# Changing a nanobody against a fungal Sen15 domain

The target is a tRNA-splicing endonuclease subunit Sen15 domain-containing protein from Agaricomycetes, and the binder is a nanobody (VHH) of 123 residues.

Target sequence: MEAHATYPALAPFLPKYSPAAQGAAFQTYNDLLLSQRWADLQVRDLPACARCAFDGVPLNSGDNARATVVPCSLAETISLEWLDKAFEGVGRPERLYLAIVSDDSSVVYYKLTSGINKPPV

Starting nanobody: QLQLQESGPGLVKPSETLSLTCTVSGGSVSSGHQIWGWIRQPPGKGLEWIGHILAIGIPDYNPSLENRVTISVDTSKNQFSLKLSSVTAADTAVYYCARVKQDIPGRPRILVRGQGTLVTVSS

A model of the two together, with the target as the first chain:
Amino acid sequence: MEAHATYPALAPFLPKYSPAAQGAAFQTYNDLLLSQRWADLQVRDLPACARCAFDGVPLNSGDNARATVVPCSLAETISLEWLDKAFEGVGRPERLYLAIVSDDSSVVYYKLTSGINKPPV
Amino acid sequence: QLQLQESGPGLVKPSETLSLTCTVSGGSVSSGHQIWGWIRQPPGKGLEWIGHILAIGIPDYNPSLENRVTISVDTSKNQFSLKLSSVTAADTAVYYCARVKQDIPGRPRILVRGQGTLVTVSS
């Protein structure tokens, strides 16, 4: 990974984790900072999911409420157990998003609500 | 290019399960970052989100419906489906399937929508 304006914030976290988690974190951080224009973007550790996560103030939120984003690669296996660990590891925020990073470095977001459980069977 | 078509019974009896299928053409339902959704519009009312599903199988449901709704993906048929259990007359609506984009922040936004299908809950 090249040195970049966003790398100092990620540097304490990335060496601990897999290349897939590193790539997902980098692409998500870049998207939140440069494309989505979040303010006060902070990086936090999420060791239960072997990655870092992000916390910040979304552009035009209106209420300055913070939101949390957990990055993952499309190549990784995601289970409901993994999502629960992610939720717990970031403190069960009211605004949690999963960022899914593809091979082409595109980022797609998916909002996770506090009620995300298995569908009725 | 991408096209969505709802199918299923137009009439459902109270207390039974409403079951609809959306057939996707011009694209793959299993593309892992796609979000597929169901929306309805009761007569004379605005649109209501029912829920959506990330193509890898992670659903998110409207809290008012979550104990009655199941959305699933069938990659072999290139389809996704809606089941809504224990229906009443209040569930009479035009039902639409959709391809969805999640804004951050914000609510889901429809990129592509089907033509809609009327489902009437009646004895």
């Amino acid at each position: 990974m090249e040195a970049h304006a966003t790398y100092p914030a990620l540097a304490p976290f990335l060496p601990k984790y897999s290349p897939a988690a590193q790539g997902a974190a980098f692409q998500t951080y870049n998207d939140l900072l440069l494309s989505q224009r979040w303010a006060d973007l902070q990086v936090r550790d999420l060791p239960a999911c072997a990655r870092c996560a992000f916390d910040g103030v979304p552009l035009n939120s209106g209420d300055n409420a913070r939101a949390t984003v957990v990055p993952c690669s499309l190549a990784e296996t995601i289970s409901l157990e993994w999502l629960d660990k992610a939720f717990e590891g970031v403190g069960r925020p009211e605004r949690l998003y999963l960022a899914i990073v593809s091979d082409d470095s595109s980022v797609v977001y998916y909002k996770l609500t506090s009620g995300i459980n298995k569908p009725p069977v | 290019q991408l096209q969505l078509q709802e199918s299923g019974p137009g009439l459902v009896k109270p207390s039974e399960t409403l079951s609809l299928t959306c057939t996707v053409s011009g694209g793959s339902v299993s593309s892992g970052h796609q979000i597929w959704g169901w929306i309805r519009q009761p007569p004379g009312k605005g649109l209501e989100w029912i829920g959506h599903i990330l193509a890898i199988g992670i659903p998110d449901y409207n809290p008012s419906l979550e104990n009655r709704v199941t959305i699933s993906v069938d990659t072999s048929k290139n389809q996704f489906s809606l089941k809504l259990s224990s229906v009443t007359a209040a569930d009479t609506a035009v039902y639409y399937c959709a391809r969805v984009k999640q804004d951050i922040p914000g609510r889901p936004r429809i990129l592509v929508r089907g033509q809609g299908t009327l489902v009437t809950v009646s004895s």

Residues are numbered sequentially along each chain, without an antibody numbering scheme. All structures and binding outcomes here are computed predictions rather than measurements.

## The site

The nanobody sits on strands of the target that display Tyr97, Ile100, Val108, Tyr109 and Tyr110. This surface offers nonpolar side chains for packing and backbone groups for hydrogen bonds.

In the starting design, CDR1 lies against target Val108 and Tyr110. CDR2 gathers around Tyr110 and reaches target Ile78 in a loop and Leu83 in a helix. CDR3 covers target Tyr97 and Tyr109, extending to Gln36 and Trp38. Each candidate is made from the running best and compared with it, beginning with this design.

## Candidate 1: L54V+P105W

Binder Leu54, in CDR2, rests on target Ile100 and Tyr110, while Pro105, in CDR3, touches target Pro58. Built from the running best, the L54V+P105W variant is predicted to be by far the weaker binder.

No reliable complex emerges, so there are no new contacts to read. A shorter side chain at 54 or a bulky indole at 105 could be responsible. The starting design stays.

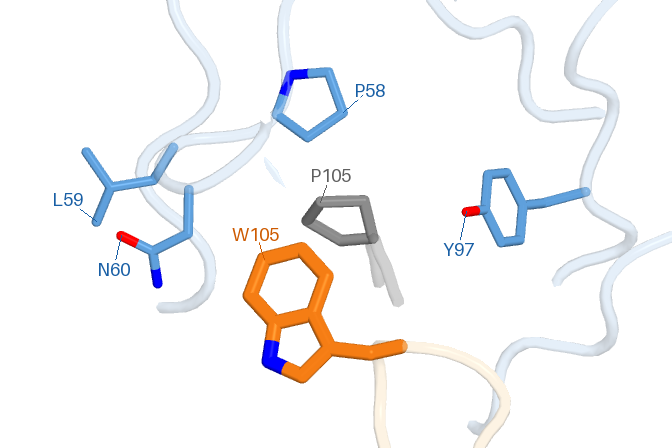
P105W near target Pro58, Leu59, Asn60 and Tyr97, with the old side chain gray, the new one orange and target residues blue. Dashes in these pictures mark polar contacts in a single prediction; a bond that most other predictions lack is treated as absent in the text.

## Candidate 2: H33N

Binder His33, in CDR1, lies against target Val108. Here is the call for H33N: predicted binding is up.

Asn33 touches target Leu74, Ile100 and Val108 and hydrogen-bonds to Ser102. The nanobody also shifts: CDR3 gives up some packing, while its Gln102 gains hydrogen bonds to the backbone of target Tyr109 and its Asp103 backbone bonds to target Gln36. The smaller amide may let the whole binder seat better. H33N is carried forward.

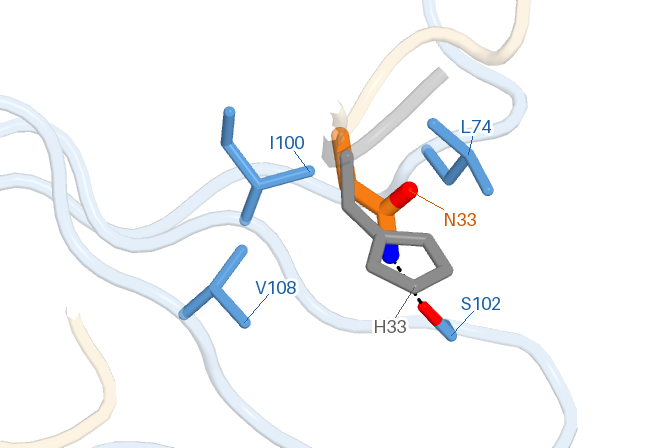
H33N with target Leu74, Ile100, Ser102 and Val108.

## Candidate 3: Q102E

Binder Gln102, in CDR3, leans on target Tyr109 and bonds to its backbone through both main chain and side chain. Engineered into the running best, Q102E tightens modelled binding.

Glu102 keeps the packing and the backbone pairing but loses the side-chain bond, so the contacts do not explain the gain. Attraction to nearby target Lys111 is conceivable, although no salt bridge appears. Q102E joins the running best.

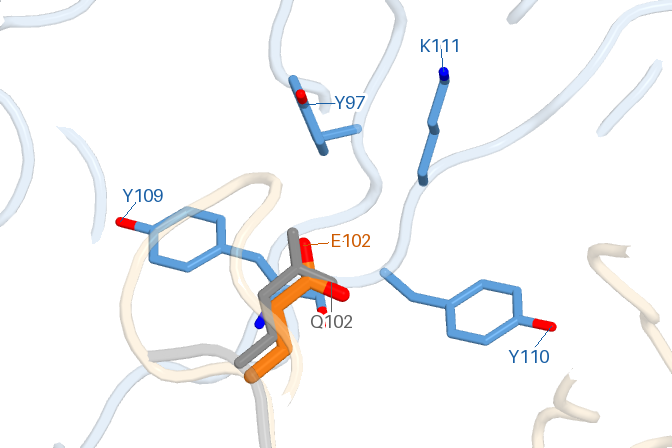
Q102E with target Tyr97, Tyr109, Tyr110 and Lys111.

## Candidate 4: N33I+P105M

In the running best, binder Asn33 touches target Leu74 and Ile100, and Pro105 now nestles among target Gln36, Trp38, Tyr97 and Tyr109. The N33I+P105M variant is computed to be a much weaker binder.

Its placement on the target is uncertain. Isoleucine removes a polar group and methionine replaces a rigid ring with a flexible chain, and either could unsettle its loop. Neither is kept.

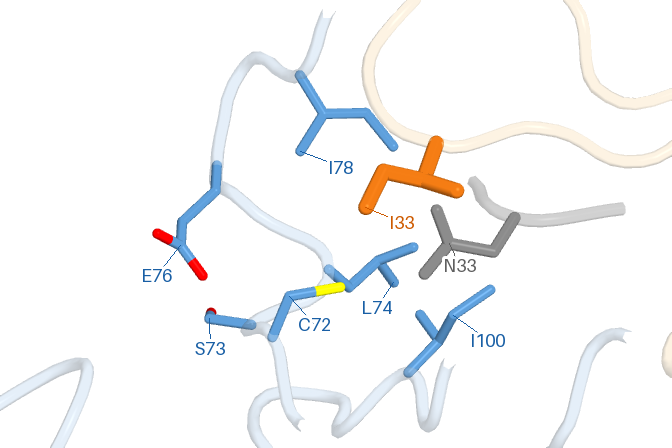
N33I with target Cys72, Leu74, Ile78 and Ile100.

## Candidate 5: N33H+D103L

Binder Asn33 meets target Leu74 and Ile100, and Asp103, in CDR3, bonds through its backbone to target Gln36. The call for N33H+D103L is that predicted binding is down.

Both new residues keep those contacts, and CDR2 even adds packing against target Leu80 and Lys111, so the contacts leave the decline unexplained. It agrees with the earlier preference for asparagine over histidine, but Leu103 may contribute. The running best is unchanged.

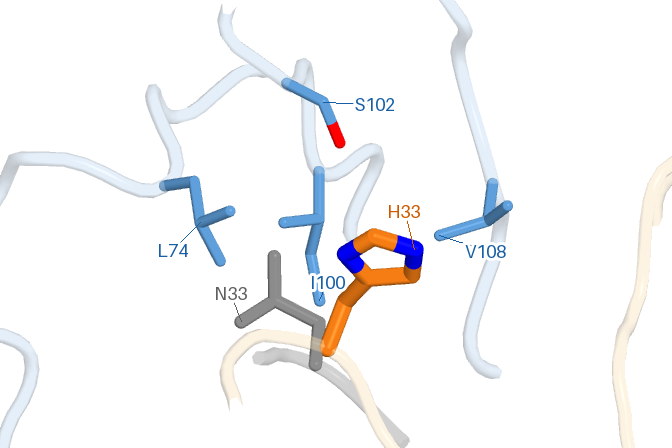
N33H with target Leu74, Ile100, Ser102 and Val108.

## Candidate 6: E102V

Binder Glu102 lies against target Tyr109 and pairs with it backbone to backbone. Introduced into the running best, E102V greatly loosens predicted binding.

The model finds no dependable arrangement. Valine could in principle make the same backbone bond, which suggests that the side chain's length, polarity or charge matters too. Glu102 stays.

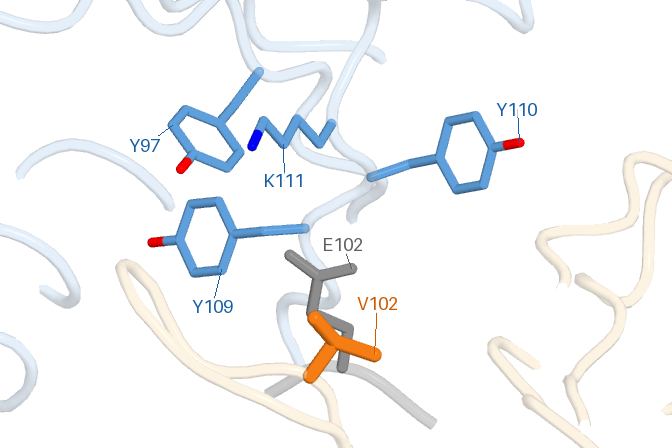
E102V with target Tyr97, Tyr109, Tyr110 and Lys111.

## Candidate 7: N33T+P59A

Binder Asn33 contacts target Leu74 and Ile100, while Pro59, in CDR2, only grazes target Tyr110 and Thr113. Made from the running best, N33T+P59A is expected to be the weaker binder.

Thr33 keeps its neighbours and adds target Val108, Ala59 just brushes Tyr110, and binder Leu54 loses a backbone hydrogen bond to Tyr110. Removing proline may relax CDR2, though the two changes cannot be separated. Both are dropped.

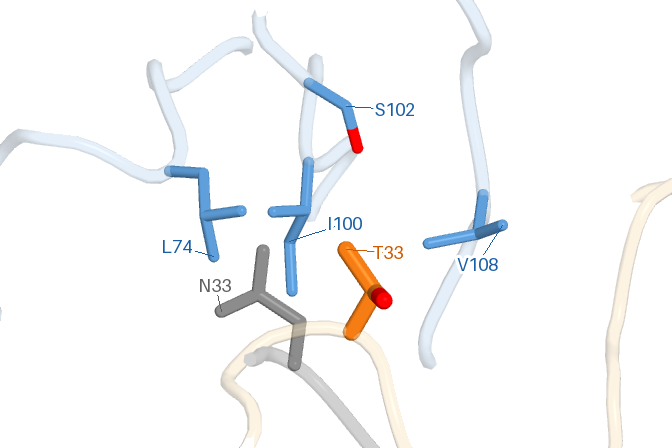
N33T with target Leu74, Ile100, Ser102 and Val108.

## Candidate 8: I56P

Binder Ile56, in CDR2, presses against target Ile78. For I56P, the call is that computed binding is down.

Pro56 hardly reaches Ile78. The likely cost is lost hydrophobic packing, perhaps with added strain from proline's restricted backbone. Ile56 is retained.

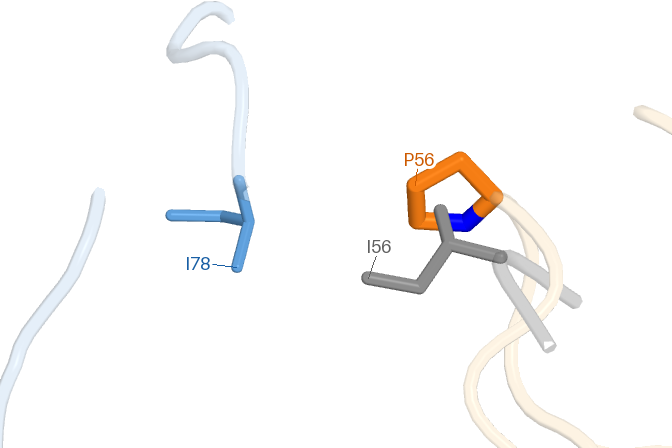
I56P with target Ile78.

## Candidate 9: G32L+I58S

Binder Gly32, in CDR1, makes only glancing contact with target Leu74. Ile58, in CDR2, touches target Leu83 and Tyr110 and bonds to the latter through its backbone. Engineered into the running best, G32L+I58S tightens predicted binding.

Leu32 now lies on target Ile78 and Ile100, while binder Asn33 and Leu54 lose touch with Ile100. Ser58 keeps the backbone bond but gives up the packing. The new leucine plausibly outweighs these losses, though neither change is tested alone. Both are carried forward.

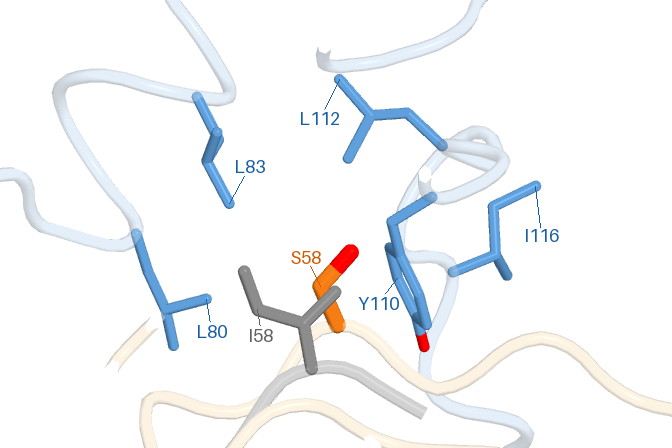
I58S with target Leu80, Leu83, Tyr110 and Leu112.

## Candidate 10: L32H

Binder Leu32 covers target Ile78 and Ile100. The L32H variant, built from the running best, is modelled as the weaker binder.

His32 touches both isoleucines and adds target Leu74, and binder Asn33 regains Ile100. A wider set of contacts need not be a better one: this aliphatic patch probably suits leucine more than a polar imidazole, which is costly to remove from water. Leu32 stays.

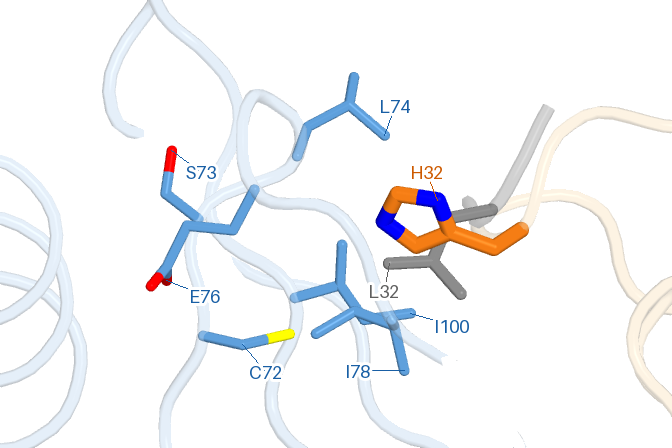
L32H with target Leu74, Ile78 and Ile100.

## Candidate 11: E102Q+R107N

Binder Glu102 pairs with target Tyr109, and Arg107, also in CDR3, skims target Asn60. Here is the call for E102Q+R107N: predicted binding is down.

Gln102 touches target Tyr109 and Tyr110 but lacks the backbone pairing, and Asn107 has no lasting partner. Despite gains elsewhere, binder Asp103 and Pro105 lose target Gln36, and Lys101 loses target Val108. CDR3 seems less well seated, consistent with the earlier advantage of glutamate, although R107N may share the blame. Neither change is kept.

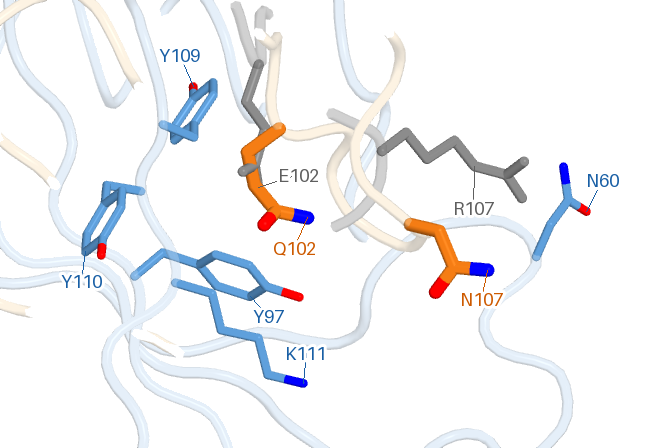
E102Q+R107N with target Asn60, Tyr97, Tyr109, Tyr110 and Lys111.

## Candidate 12: L54V+R107K

Binder Leu54 rests on target Tyr110, and Arg107 lightly touches target Asn60. Placed in the running best, L54V+R107K sharply loosens modelled binding.

Val54 still meets Tyr110 and Lys107 makes no consistent contact, while binder His52 loses its backbone hydrogen bond to Tyr110. Valine's branching near the backbone may distort CDR2. Both candidates containing L54V fare very poorly, but each carries a second change, so this remains a suspicion. The running best stands.

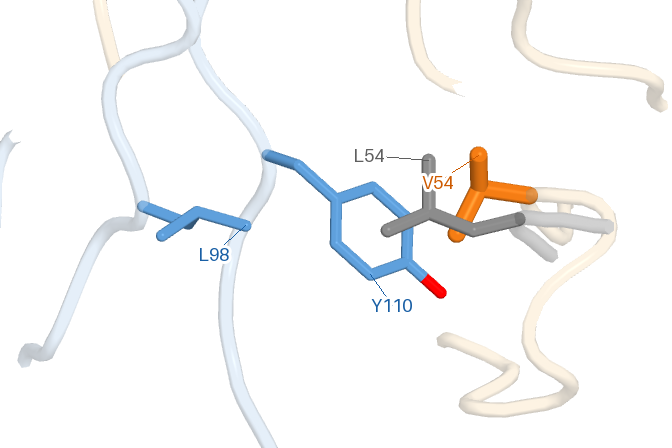
L54V with target Leu98 and Tyr110.

## Candidate 13: I56F

Binder Ile56 now sits against both Ile78 and Leu83 of the target. Built from the running best, I56F is predicted to be much the weaker binder.

No trustworthy placement results. Phenylalanine is also hydrophobic, so the trouble is probably the size or shape of its ring. The change is discarded.

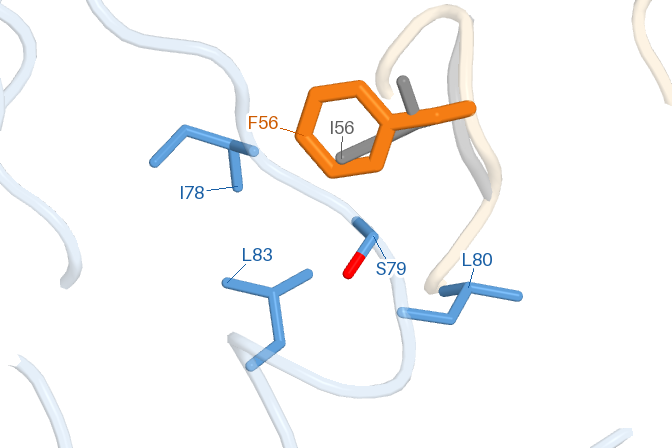
I56F with target Ile78, Ser79, Leu80 and Leu83.

## Candidate 14: E102V

Binder Glu102 still touches and pairs with target Tyr109, now in a design carrying Leu32 and Ser58. The call for E102V in this setting is that predicted binding is far down.

Again the complex is poorly defined. Seeing this in two backgrounds strengthens the inference that a short, branched, nonpolar residue does not suit this position. Glu102 remains.

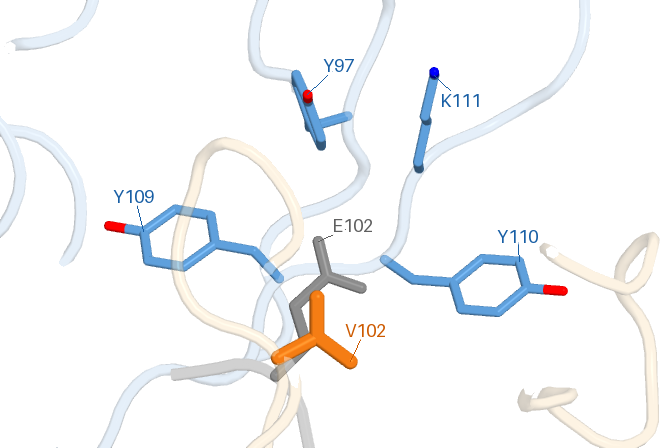
E102V beside target Tyr97, Tyr109, Tyr110 and Lys111.

## Candidate 15: I56W

Binder Ile56 contacts target Ile78 and Leu83. Engineered into the running best, I56W greatly loosens computed binding.

The nanobody cannot be placed with confidence. With proline reaching too little and both aromatics faring very poorly, this spot appears to favor a medium-sized aliphatic side chain. Ile56 is kept.

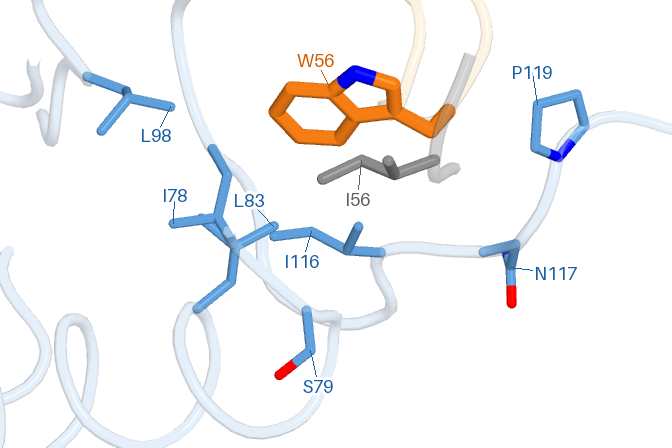
I56W with target Ile78, Leu83, Leu98 and Ile116.

## Candidate 16: P59E+D103Y

Binder Pro59 and Asp103 hydrogen-bond through their backbones to target Thr113 and Gln36, respectively. Compared with the running best, P59E+D103Y is expected to be a far weaker binder.

There is no reliable structure to inspect. Side chains can shape a loop even when the backbone makes the contact, so either freeing position 59 or enlarging position 103 might be disruptive. Both changes are dropped.

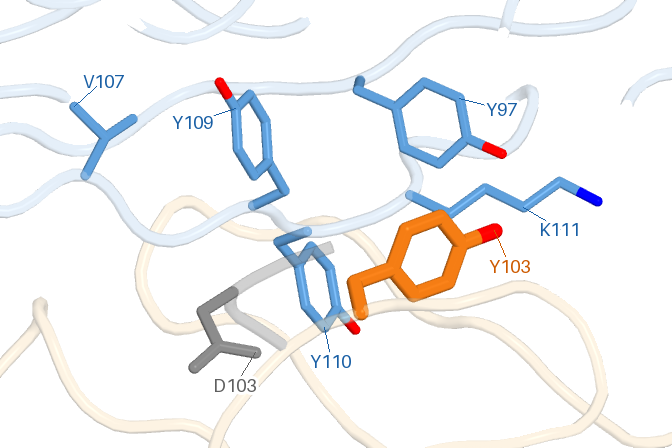
D103Y laid onto the earlier design's pose, with target Tyr97, Val107, Tyr109, Tyr110 and Lys111.

## Candidate 17: S31G+I35V

In CDR1, binder Ser31 has no regular contact with the target, and Ile35 touches target Tyr110. Here is the call for S31G+I35V: predicted binding is up.

Gly31 likewise lacks a steady partner and Val35 still meets Tyr110, so the contacts offer no explanation. Greater flexibility or reduced bulk may help CDR1 settle. Both changes enter the running best.

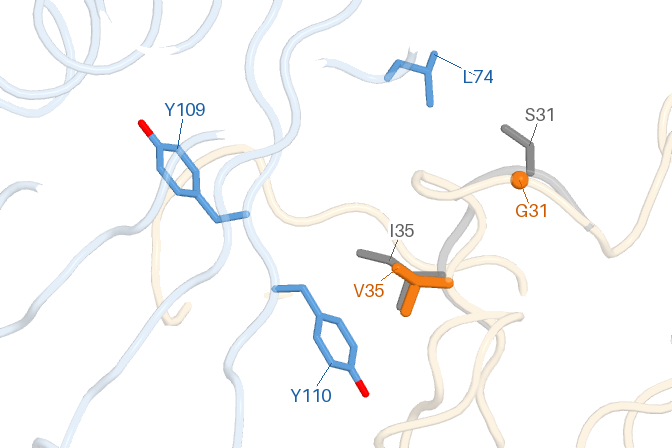
S31G+I35V with target Leu74, Tyr109 and Tyr110.

## Candidate 18: S58L+P105F

Binder Ser58 bonds through its backbone to target Tyr110, and Pro105 sits among target Gln36, Trp38, Tyr97 and Tyr109. Introduced into the running best, S58L+P105F severely loosens predicted binding.

No convincing complex forms in the model. Earlier designs accommodate isoleucine at 58, which points tentatively to phenylalanine crowding the aromatic cluster. Neither change is adopted.

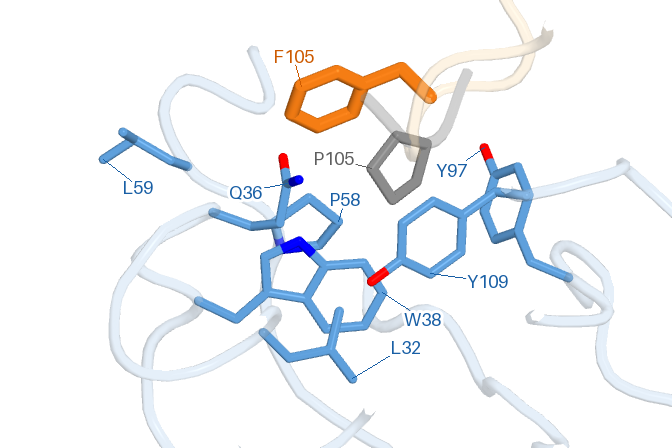
P105F laid onto the earlier design's pose, with target Gln36, Trp38, Tyr97 and Tyr109.

## The resulting design

The overall best is candidate 17, which carries S31G+G32L+H33N+I35V+I58S+Q102E. It is predicted to bind far better than the starting nanobody, and its interface is modelled with confidence.

Final nanobody: QLQLQESGPGLVKPSETLSLTCTVSGGSVSGLNQVWGWIRQPPGKGLEWIGHILAIGSPDYNPSLENRVTISVDTSKNQFSLKLSSVTAADTAVYYCARVKEDIPGRPRILVRGQGTLVTVSS

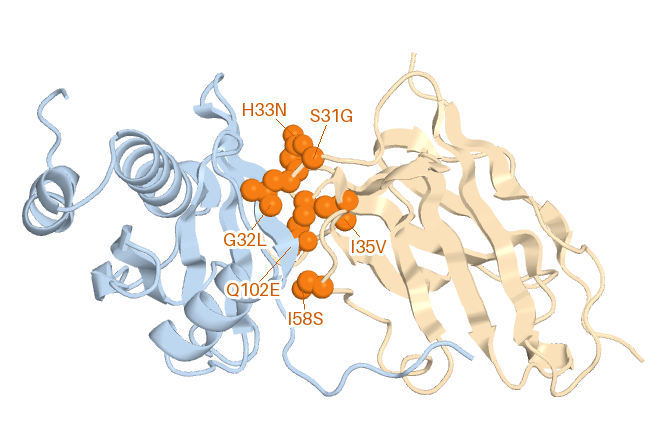
The whole final complex, with the target pale blue, the binder pale orange and side chains that differ from the start as orange spheres.

## What this target wants from a binder

The predictions favor a binder that holds the target strand at Tyr109 and Tyr110 through backbone hydrogen bonds and close packing. Binder His52 and Ser58 bond to Tyr110, with Val35, His52 and Leu54 packed around it, while Glu102 pairs with Tyr109. At 102, glutamate is favored over glutamine and strongly over valine. The backbones of binder Pro59 and Asp103 add bonds to target Thr113 and Gln36.

On the target's hydrophobic patch of Leu74, Ile78 and Ile100, the predictions favor medium aliphatic side chains at binder positions 32 and 56, with a compact asparagine at 33. Binder Pro105 fits against target Gln36, Trp38, Tyr97 and Tyr109. Every larger replacement there fares far worse, though always alongside another change. The small residues Gly31, Val35 and Ser58 are likewise supported only as members of pairs.

The predictions argue against histidine at 32, proline or large aromatics at 56, and valine at 102, and more tentatively against valine at 54 or replacing the prolines at 59 and 105. Extra contacts alone do not ensure better predicted binding; side chains that match the local shape and polarity, and leave the backbone bonds intact, appear to matter more.